Mutating a nanobody against a B12-binding domain

The surface this nanobody covers is made of helices, strands and loops, with charged side chains set among hydrophobic ones. It belongs to a bacterial B12-binding domain-containing protein. Every structure and every effect on binding here comes from a model's calculation, and none is measured.

Target: MTTTERKIRVLLAKSDMDAHERGIRYIAQALREAGMEVIFIRYRIIDEVVPVALQEDVDVIGLSSYSPGLIYEMSRVKEMLQEQKVEDILLLAGGTIPGTMASRLIEMGVEGVFGAGSPVEDIMECIRTKVRKRSI

Starting nanobody: QVQLQESGGGLVQAGGSLRLSCAASGNISSIDRMGWYRQAPGKEREFVAGIIGKFTFYADSVKGRFTISRDNAKNTVYLQMNSLKPEDTAVYYCAAENFYEFEEYWGQGTQVTVSS

Co-folded model of the target and the binder:
Amino acid sequence: MTTTERKIRVLLAKSDMDAHERGIRYIAQALREAGMEVIFIRYRIIDEVVPVALQEDVDVIGLSSYSPGLIYEMSRVKEMLQEQKVEDILLLAGGTIPGTMASRLIEMGVEGVFGAGSPVEDIMECIRTKVRKRSI
Amino acid sequence: QVQLQESGGGLVQAGGSLRLSCAASGNISSIDRMGWYRQAPGKEREFVAGIIGKFTFYADSVKGRFTISRDNAKNTVYLQMNSLKPEDTAVYYCAAENFYEFEEYWGQGTQVTVSS
Repeated sequence: MTTTERKIRVLLAKSDMDAHERGIRYIAQALREAGMEVIFIRYRIIDEVVPVALQEDVDVIGLSSYSPGLIYEMSRVKEMLQEQKVEDILLLAGGTIPGTMASRLIEMGVEGVFGAGSPVEDIMECIRTKVRKRSI
Repeated sequence: QVQLQESGGGLVQAGGSLRLSCAASGNISSIDRMGWYRQAPGKEREFVAGIIGKFTFYADSVKGRFTISRDNAKNTVYLQMNSLKPEDTAVYYCAAENFYEFEEYWGQGTQVTVSS
């Protein structure tokens, strides 16, 4: 690795309507201990996520949302990234995710789907191996 | 620490306007997002408007009537509320958030009452 390697920057975004926060905070802390820079938001409306990701120049968006809305919210994120012509941000989803929803997320281009109890090490490995980077 | 001070609340007739202000002090360089929430009696606190850098966001119930803005020289965020309705009656809270340290800061709230 180069001596000038930039830290991986991760945005973890959770819906403000979802009361379950302990898991994502644990993940945020673990990623920081692994040497990543982590930004955490509670979004009130999904349209906040992409502007934050662009302003903070993140490499990864990890979206945790309540189950019924997650497909819509991820599709909105992808739509907004496409409008901004951004192709190099890794998309992840987490939380309690039924298998059919997980399959749909994968079809949409989400590159990691992590259910409750997923080892944080699997999330780290996914990020490290799949982050596409702006080497400039 | 960040301290937030709201002002500008009061009583106004339906169709009127108010401008709320939220002055931030303390470690203001740590603020990544500022916004407004409101809570009516017997209801849960709800998001009203937020500002992150140059981007602004609004709840559907206030779009087109409320405008959030920031004056960086005064470290103050404003909520311009136009075409007010009785259903806008609530305590309005200013909030600030640091994305990197997971910290939220809240003001004490200011009462807005819209009479019919």

Numbering runs sequentially along each chain, without an antibody scheme. Each step mutates the parent sequence, the best nanobody so far. The starting parent has no reliably modelled pose, so its contacts are unknown.

Step 1. How do arginine 33 to phenylalanine in CDR1 and glutamate 104 to serine in CDR3 affect recognition of the target? Prediction: Recognition suffers. The variant also lacks a dependable pose, so no contact explains the decline. The parent stays.

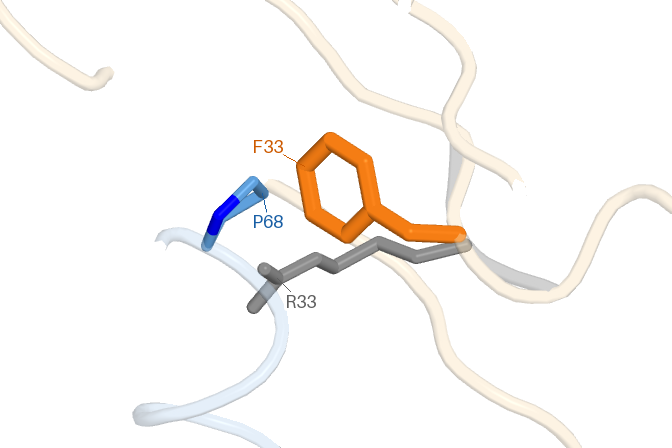
Arginine 33 to phenylalanine near target Pro68, with the old binder laid onto the new pose; old side chains are gray, new ones orange and target residues blue. Dashes in these pictures mark polar contacts in a single prediction; the discussion ignores those that don't recur across predictions.

Step 2. Is the interaction likely to be reinforced by arginine 33 to glutamine with phenylalanine 102 to leucine in CDR3? Prediction: No, it is likely undermined. The placement remains uncertain, and so does the cause. Neither mutation is kept.

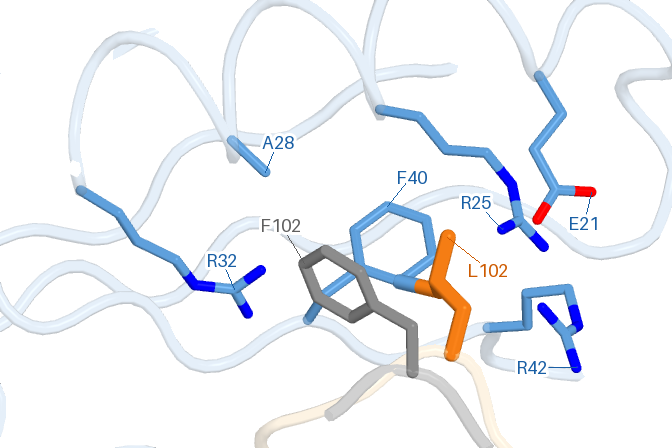
Phenylalanine 102 to leucine, with target Arg25, Ala28 and Phe40.

Step 3. Are phenylalanine 57 to histidine in CDR2 and glutamate 97 to threonine in CDR3 bad news for binding? Prediction: Yes, binding suffers. Again there are no trustworthy contacts to interpret, and the parent stands.

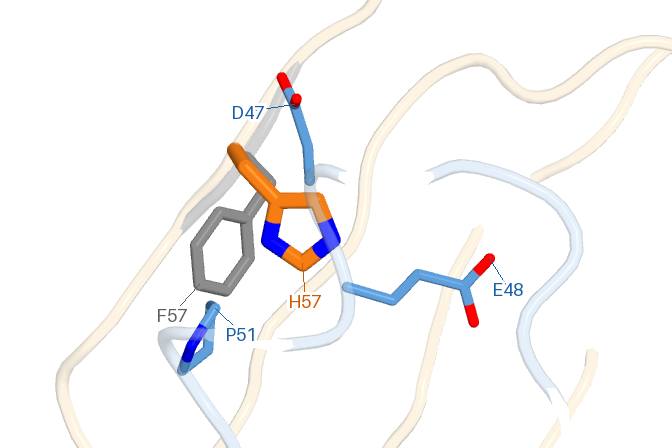
Phenylalanine 57 to histidine, old binder laid onto the new pose, with target Asp47, Glu48 and Pro51.

Step 4. What do isoleucine 52 to phenylalanine in CDR2 and phenylalanine 102 to methionine do to recognition? Prediction: Recognition improves, and a credible pose appears. Phe52 rests against target Val52 and Gln55. Met102 lies against target Arg25, Ala28 and Phe40, and its backbone hydrogen-bonds to Arg25. A broad ring and a flexible chain may each suit these patches, though their contributions cannot be separated. Both enter the parent sequence.

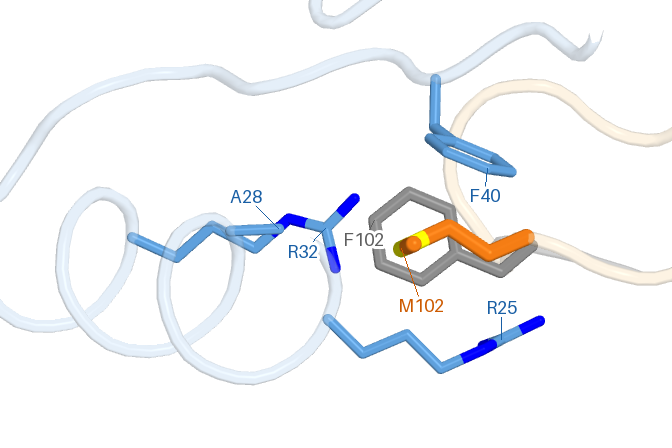
Phenylalanine 102 to methionine, with target Arg25, Ala28 and Phe40.

Step 5. Binder Phe55 in CDR2 touches target Pro51. Tyr100 in CDR3 hydrogen-bonds to target Arg9 and Glu56, bonds to Arg32 through the backbone, and leans on Ile39. Do phenylalanine 55 to tyrosine and tyrosine 100 to arginine reinforce the interaction? Prediction: Yes, greatly. Tyr55 keeps the proline contact. Arg100 retains the backbone bond and Ile39 packing and forms salt bridges with target Glu37 and Glu56, which plausibly outweigh repulsion from nearby Arg9. Both mutations carry forward.

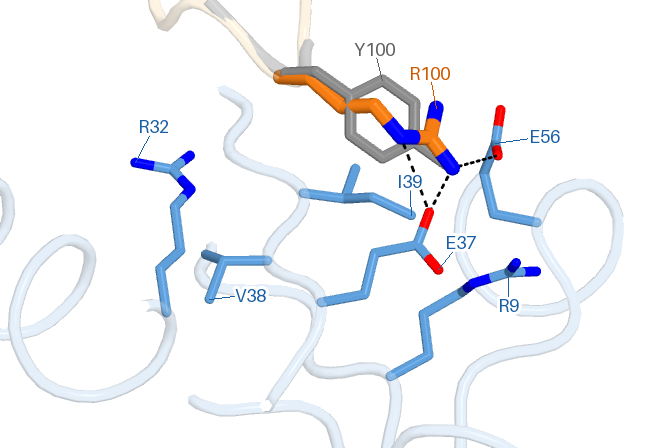
Tyrosine 100 to arginine, with target Arg9, Glu37, Ile39 and Glu56.

Step 6. Binder Arg33 forms a salt bridge with target Glu48 and hydrogen-bonds to the Arg42 backbone, close to positively charged Arg44. Phe57 covers target Asp47, Glu48 and Pro51. Do arginine 33 to glutamate and phenylalanine 57 to glutamate hurt binding? Prediction: Yes, severely, and the pose becomes unreliable. Two new negative charges probably clash with this acidic helix. Both are dropped.

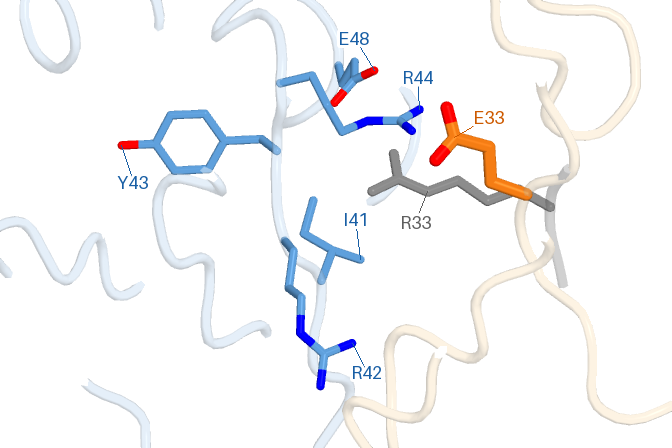
Arginine 33 to glutamate, laid onto the earlier pose, with target Arg42, Arg44 and Glu48.

Step 7. Binder Tyr58 in CDR2 grazes target Ile45, and Glu97 grazes target Arg42. How does recognition respond to tyrosine 58 to arginine and glutamate 97 to arginine? Prediction: It suffers greatly, with no settled pose. Arg97 might repel target Arg42, but such faint original contacts explain little. The parent stays.

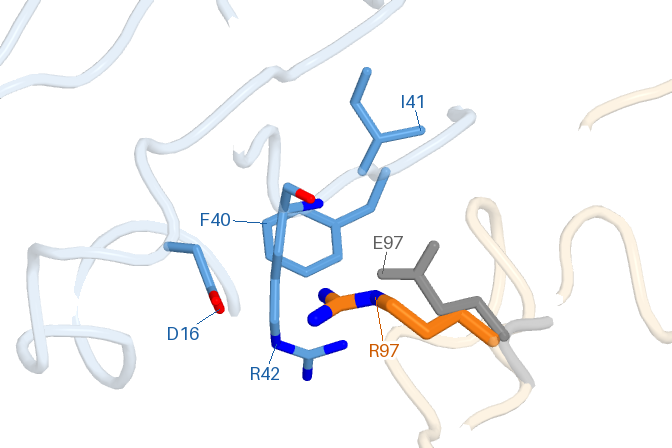
Glutamate 97 to arginine, laid onto the earlier pose, with target Asp16 and Arg42.

Step 8. Binder Tyr55 and Phe57 both touch target Pro51, and Phe57 also meets Asp47 and Glu48. Is the interaction strengthened by tyrosine 55 to phenylalanine and phenylalanine 57 to tyrosine? Prediction: No, it is badly undermined. Both rings still reach Pro51, but Tyr57 loses Asp47, and binder Met102 loses target Ala28. Moving a hydroxyl between the rings may shift the fit, although these small changes hardly explain so large a decline. Neither is kept.

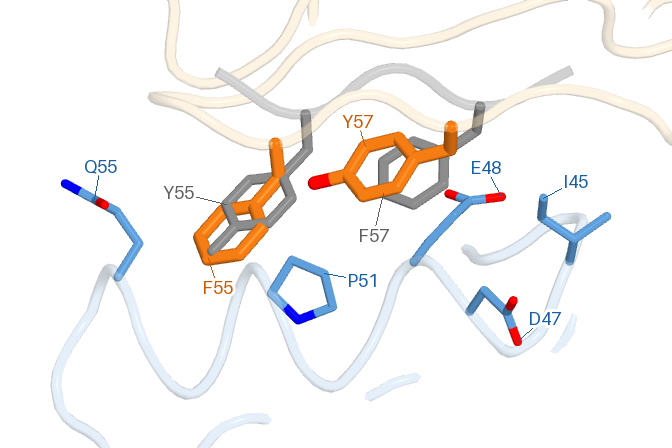
Phenylalanine 57 to tyrosine and tyrosine 55 to phenylalanine, with target Asp47, Glu48 and Pro51.

Step 9. Binder Tyr58 brushes target Ile45, while Met102 sits against target Arg25, Ala28 and Phe40. Are tyrosine 58 to phenylalanine and methionine 102 to tyrosine bad for binding? Prediction: Yes, binding falls. Phe58 still brushes Ile45. Tyr102 gains hydrogen bonds to target Glu21 and Arg42 but loses Ala28 and the backbone bond to Arg25. Binder Phe99 and Arg100 lose their backbone bonds to target Phe40 and Arg32, and Glu104 leaves Arg42, suggesting that the ring displaces CDR3. The parent stands.

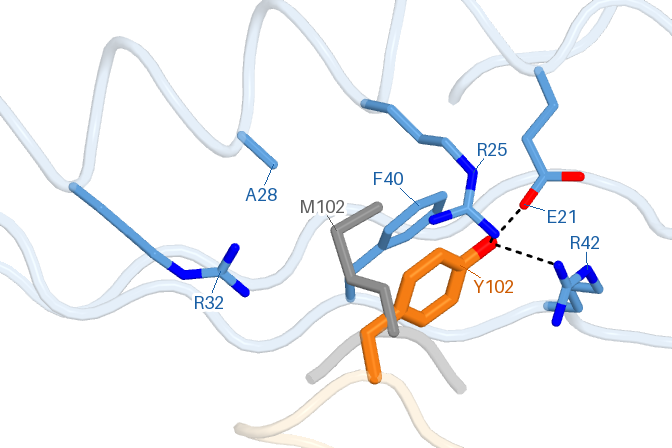
Methionine 102 to tyrosine, with target Glu21, Arg25, Phe40 and Arg42.

Step 10. Binder Phe52 covers target Val52 and Gln55, and Tyr55 covers Pro51. What happens to recognition with phenylalanine 52 to arginine and tyrosine 55 to arginine? Prediction: It drops steeply, and no convincing pose remains. Charged chains are probably poor substitutes for rings on this largely nonpolar patch. Both are discarded.

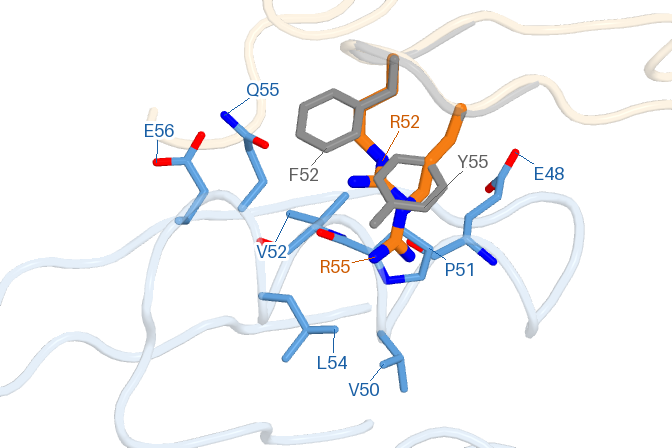
Phenylalanine 52 and tyrosine 55 each changed to arginine, laid onto the earlier pose, with target Pro51, Val52 and Gln55.

Step 11. Binder Glu97 skims target Arg42, and Arg100 pairs with target Glu37 and Glu56. Do glutamate 97 to aspartate and arginine 100 to tyrosine reinforce the interaction? Prediction: No, they undermine it heavily, leaving the pose uncertain. Losing the salt bridges is a plausible cause, though Tyr100 allowed a pose in step 4. The parent stays.

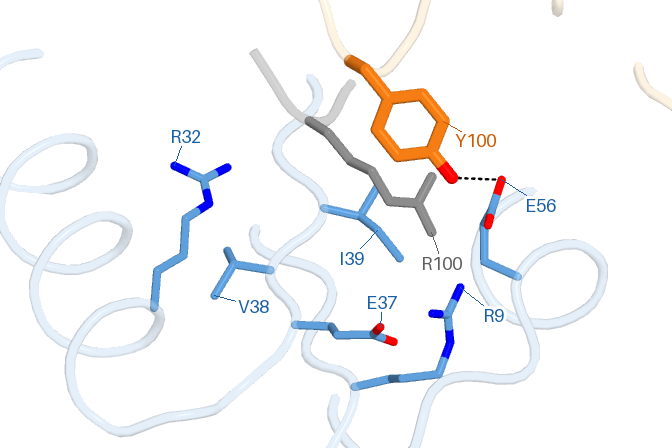
Arginine 100 to tyrosine, with target Arg9, Glu37 and Glu56.

Step 12. With binder Tyr55 on target Pro51 and Arg100 bridging the two glutamates, do tyrosine 55 to isoleucine and arginine 100 to tyrosine spell trouble? Prediction: Yes, binding suffers greatly, and the model cannot place the nanobody reliably. Removing a ring that suits proline and a charge that suits glutamate may cost two anchors at once. Neither is kept.

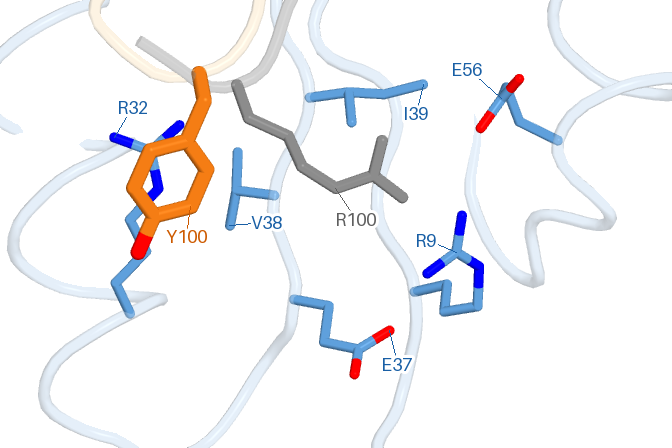
Arginine 100 to tyrosine, with target Arg32, Glu37, Ile39 and Glu56.

Step 13. Binder Arg33 holds target Glu48 and the Arg42 backbone, and Tyr55 rests on Pro51. How do arginine 33 to histidine and tyrosine 55 to leucine change recognition? Prediction: It deteriorates sharply, with no dependable pose. Histidine, shorter and mostly neutral, probably cannot sustain the salt bridge, and leucine offers proline no flat face. The parent stands.

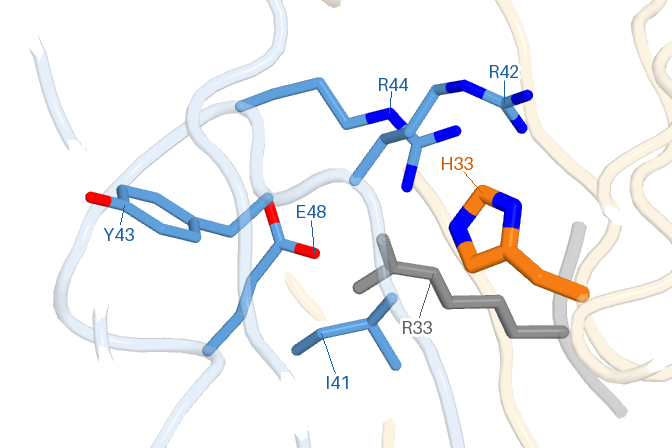
Arginine 33 to histidine, with target Arg42, Arg44 and Glu48.

Step 14. Binder Tyr55 meets target Pro51, and Arg100 reaches target Ile39 as well as both glutamates. Is the interaction helped by tyrosine 55 to phenylalanine and arginine 100 to isoleucine? Prediction: No, it is greatly weakened. Phe55 keeps Pro51, but Ile100 retains only the backbone bond to target Arg32. Binder Met102 gains a backbone bond to target Arg42, and binder Asp32 no longer crowds Glu56, apparently too little to offset the lost salt bridges and packing. Both mutations are dropped.

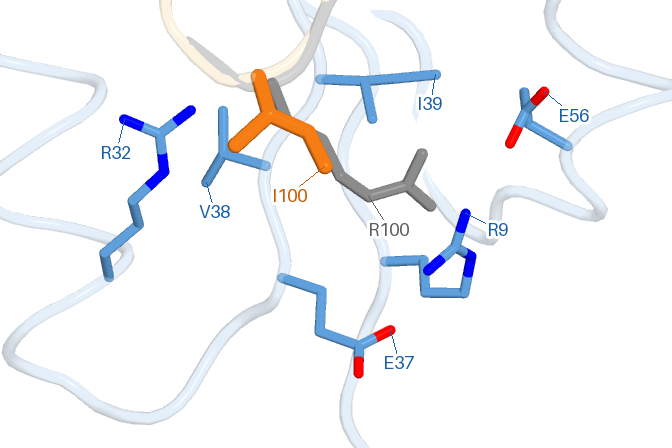
Arginine 100 to isoleucine, with target Arg32, Glu37, Ile39 and Glu56.

Step 15. Binder Asp32 in CDR1 lies near like-charged target Glu56, and Met102 touches target Arg25, Ala28 and Phe40. Are aspartate 32 to asparagine and methionine 102 to phenylalanine bad news? Prediction: Yes, binding suffers greatly. Asn32 makes no lasting contact, while Phe102 keeps methionine's contacts and adds target Arg32. Binder Arg100 loses its bridge to target Glu37, but the contacts do not explain a fall this large. The parent stays.

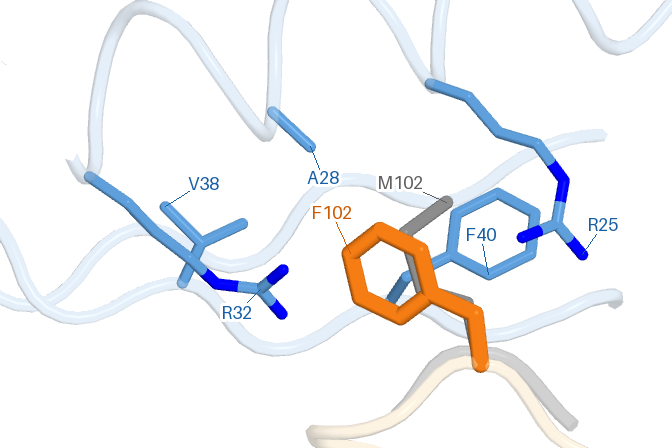
Methionine 102 to phenylalanine, with target Arg25, Ala28, Arg32 and Phe40.

Step 16. In CDR3, Glu97 only just reaches target Arg42, and Glu101 has no consistent partner. What do glutamate 97 to aspartate and glutamate 101 to leucine do to recognition? Prediction: Recognition improves. Neither new residue touches the target steadily, so any benefit is presumably indirect, perhaps through loop shape or reduced negative charge. Both are kept.

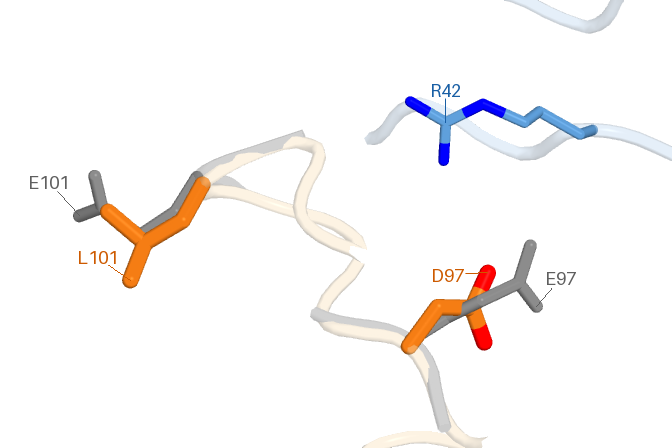
Glutamate 97 to aspartate and glutamate 101 to leucine, with target Arg42.

The step 16 design is the best overall, with a confidently modelled interface and predicted binding far better than the start's. It carries the new residues Phe52, Tyr55, Asp97, Arg100, Leu101 and Met102.

Final nanobody: QVQLQESGGGLVQAGGSLRLSCAASGNISSIDRMGWYRQAPGKEREFVAGIFGKYTFYADSVKGRFTISRDNAKNTVYLQMNSLKPEDTAVYYCAADNFRLMEEYWGQGTQVTVSS

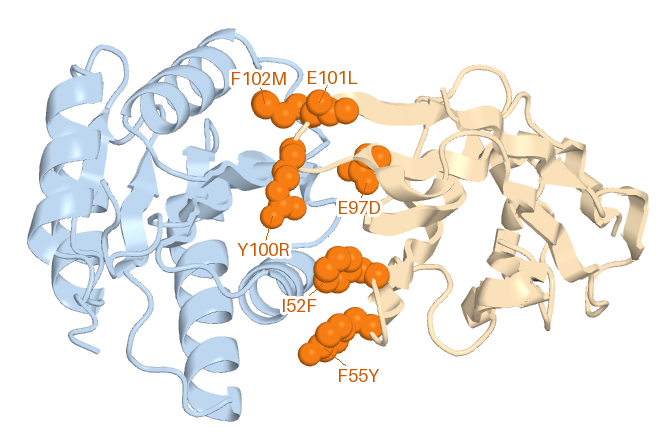
The final complex, target pale blue and binder pale orange, with side chains that differ from the start as orange spheres.

What does this target want? Since mutations come in pairs, single-position preferences are inferences. The predictions favor aromatic binder residues along the target helix from Asp47 to Gln55: Phe52, Tyr55 and Phe57, all touching Pro51. They also favor arginines at binder positions 33 and 100, paired with target Glu48 and Glu56.

In CDR3, the favored arrangement has flexible Met102 against target Arg25, Ala28 and Phe40, while Phe99 packs on target Ile39, Ile41 and Val52 and bonds backbone to backbone with Phe40. In the framework, binder Tyr37 hydrogen-bonds to target Asp16 and Arg44, and Phe47 rests on Arg44 and Ile45. These last three binder residues are never varied.

The predictions argue against replacing either arginine, putting charged or aliphatic side chains in place of the three CDR2 rings, or placing a ring at position 102, even one that adds contacts.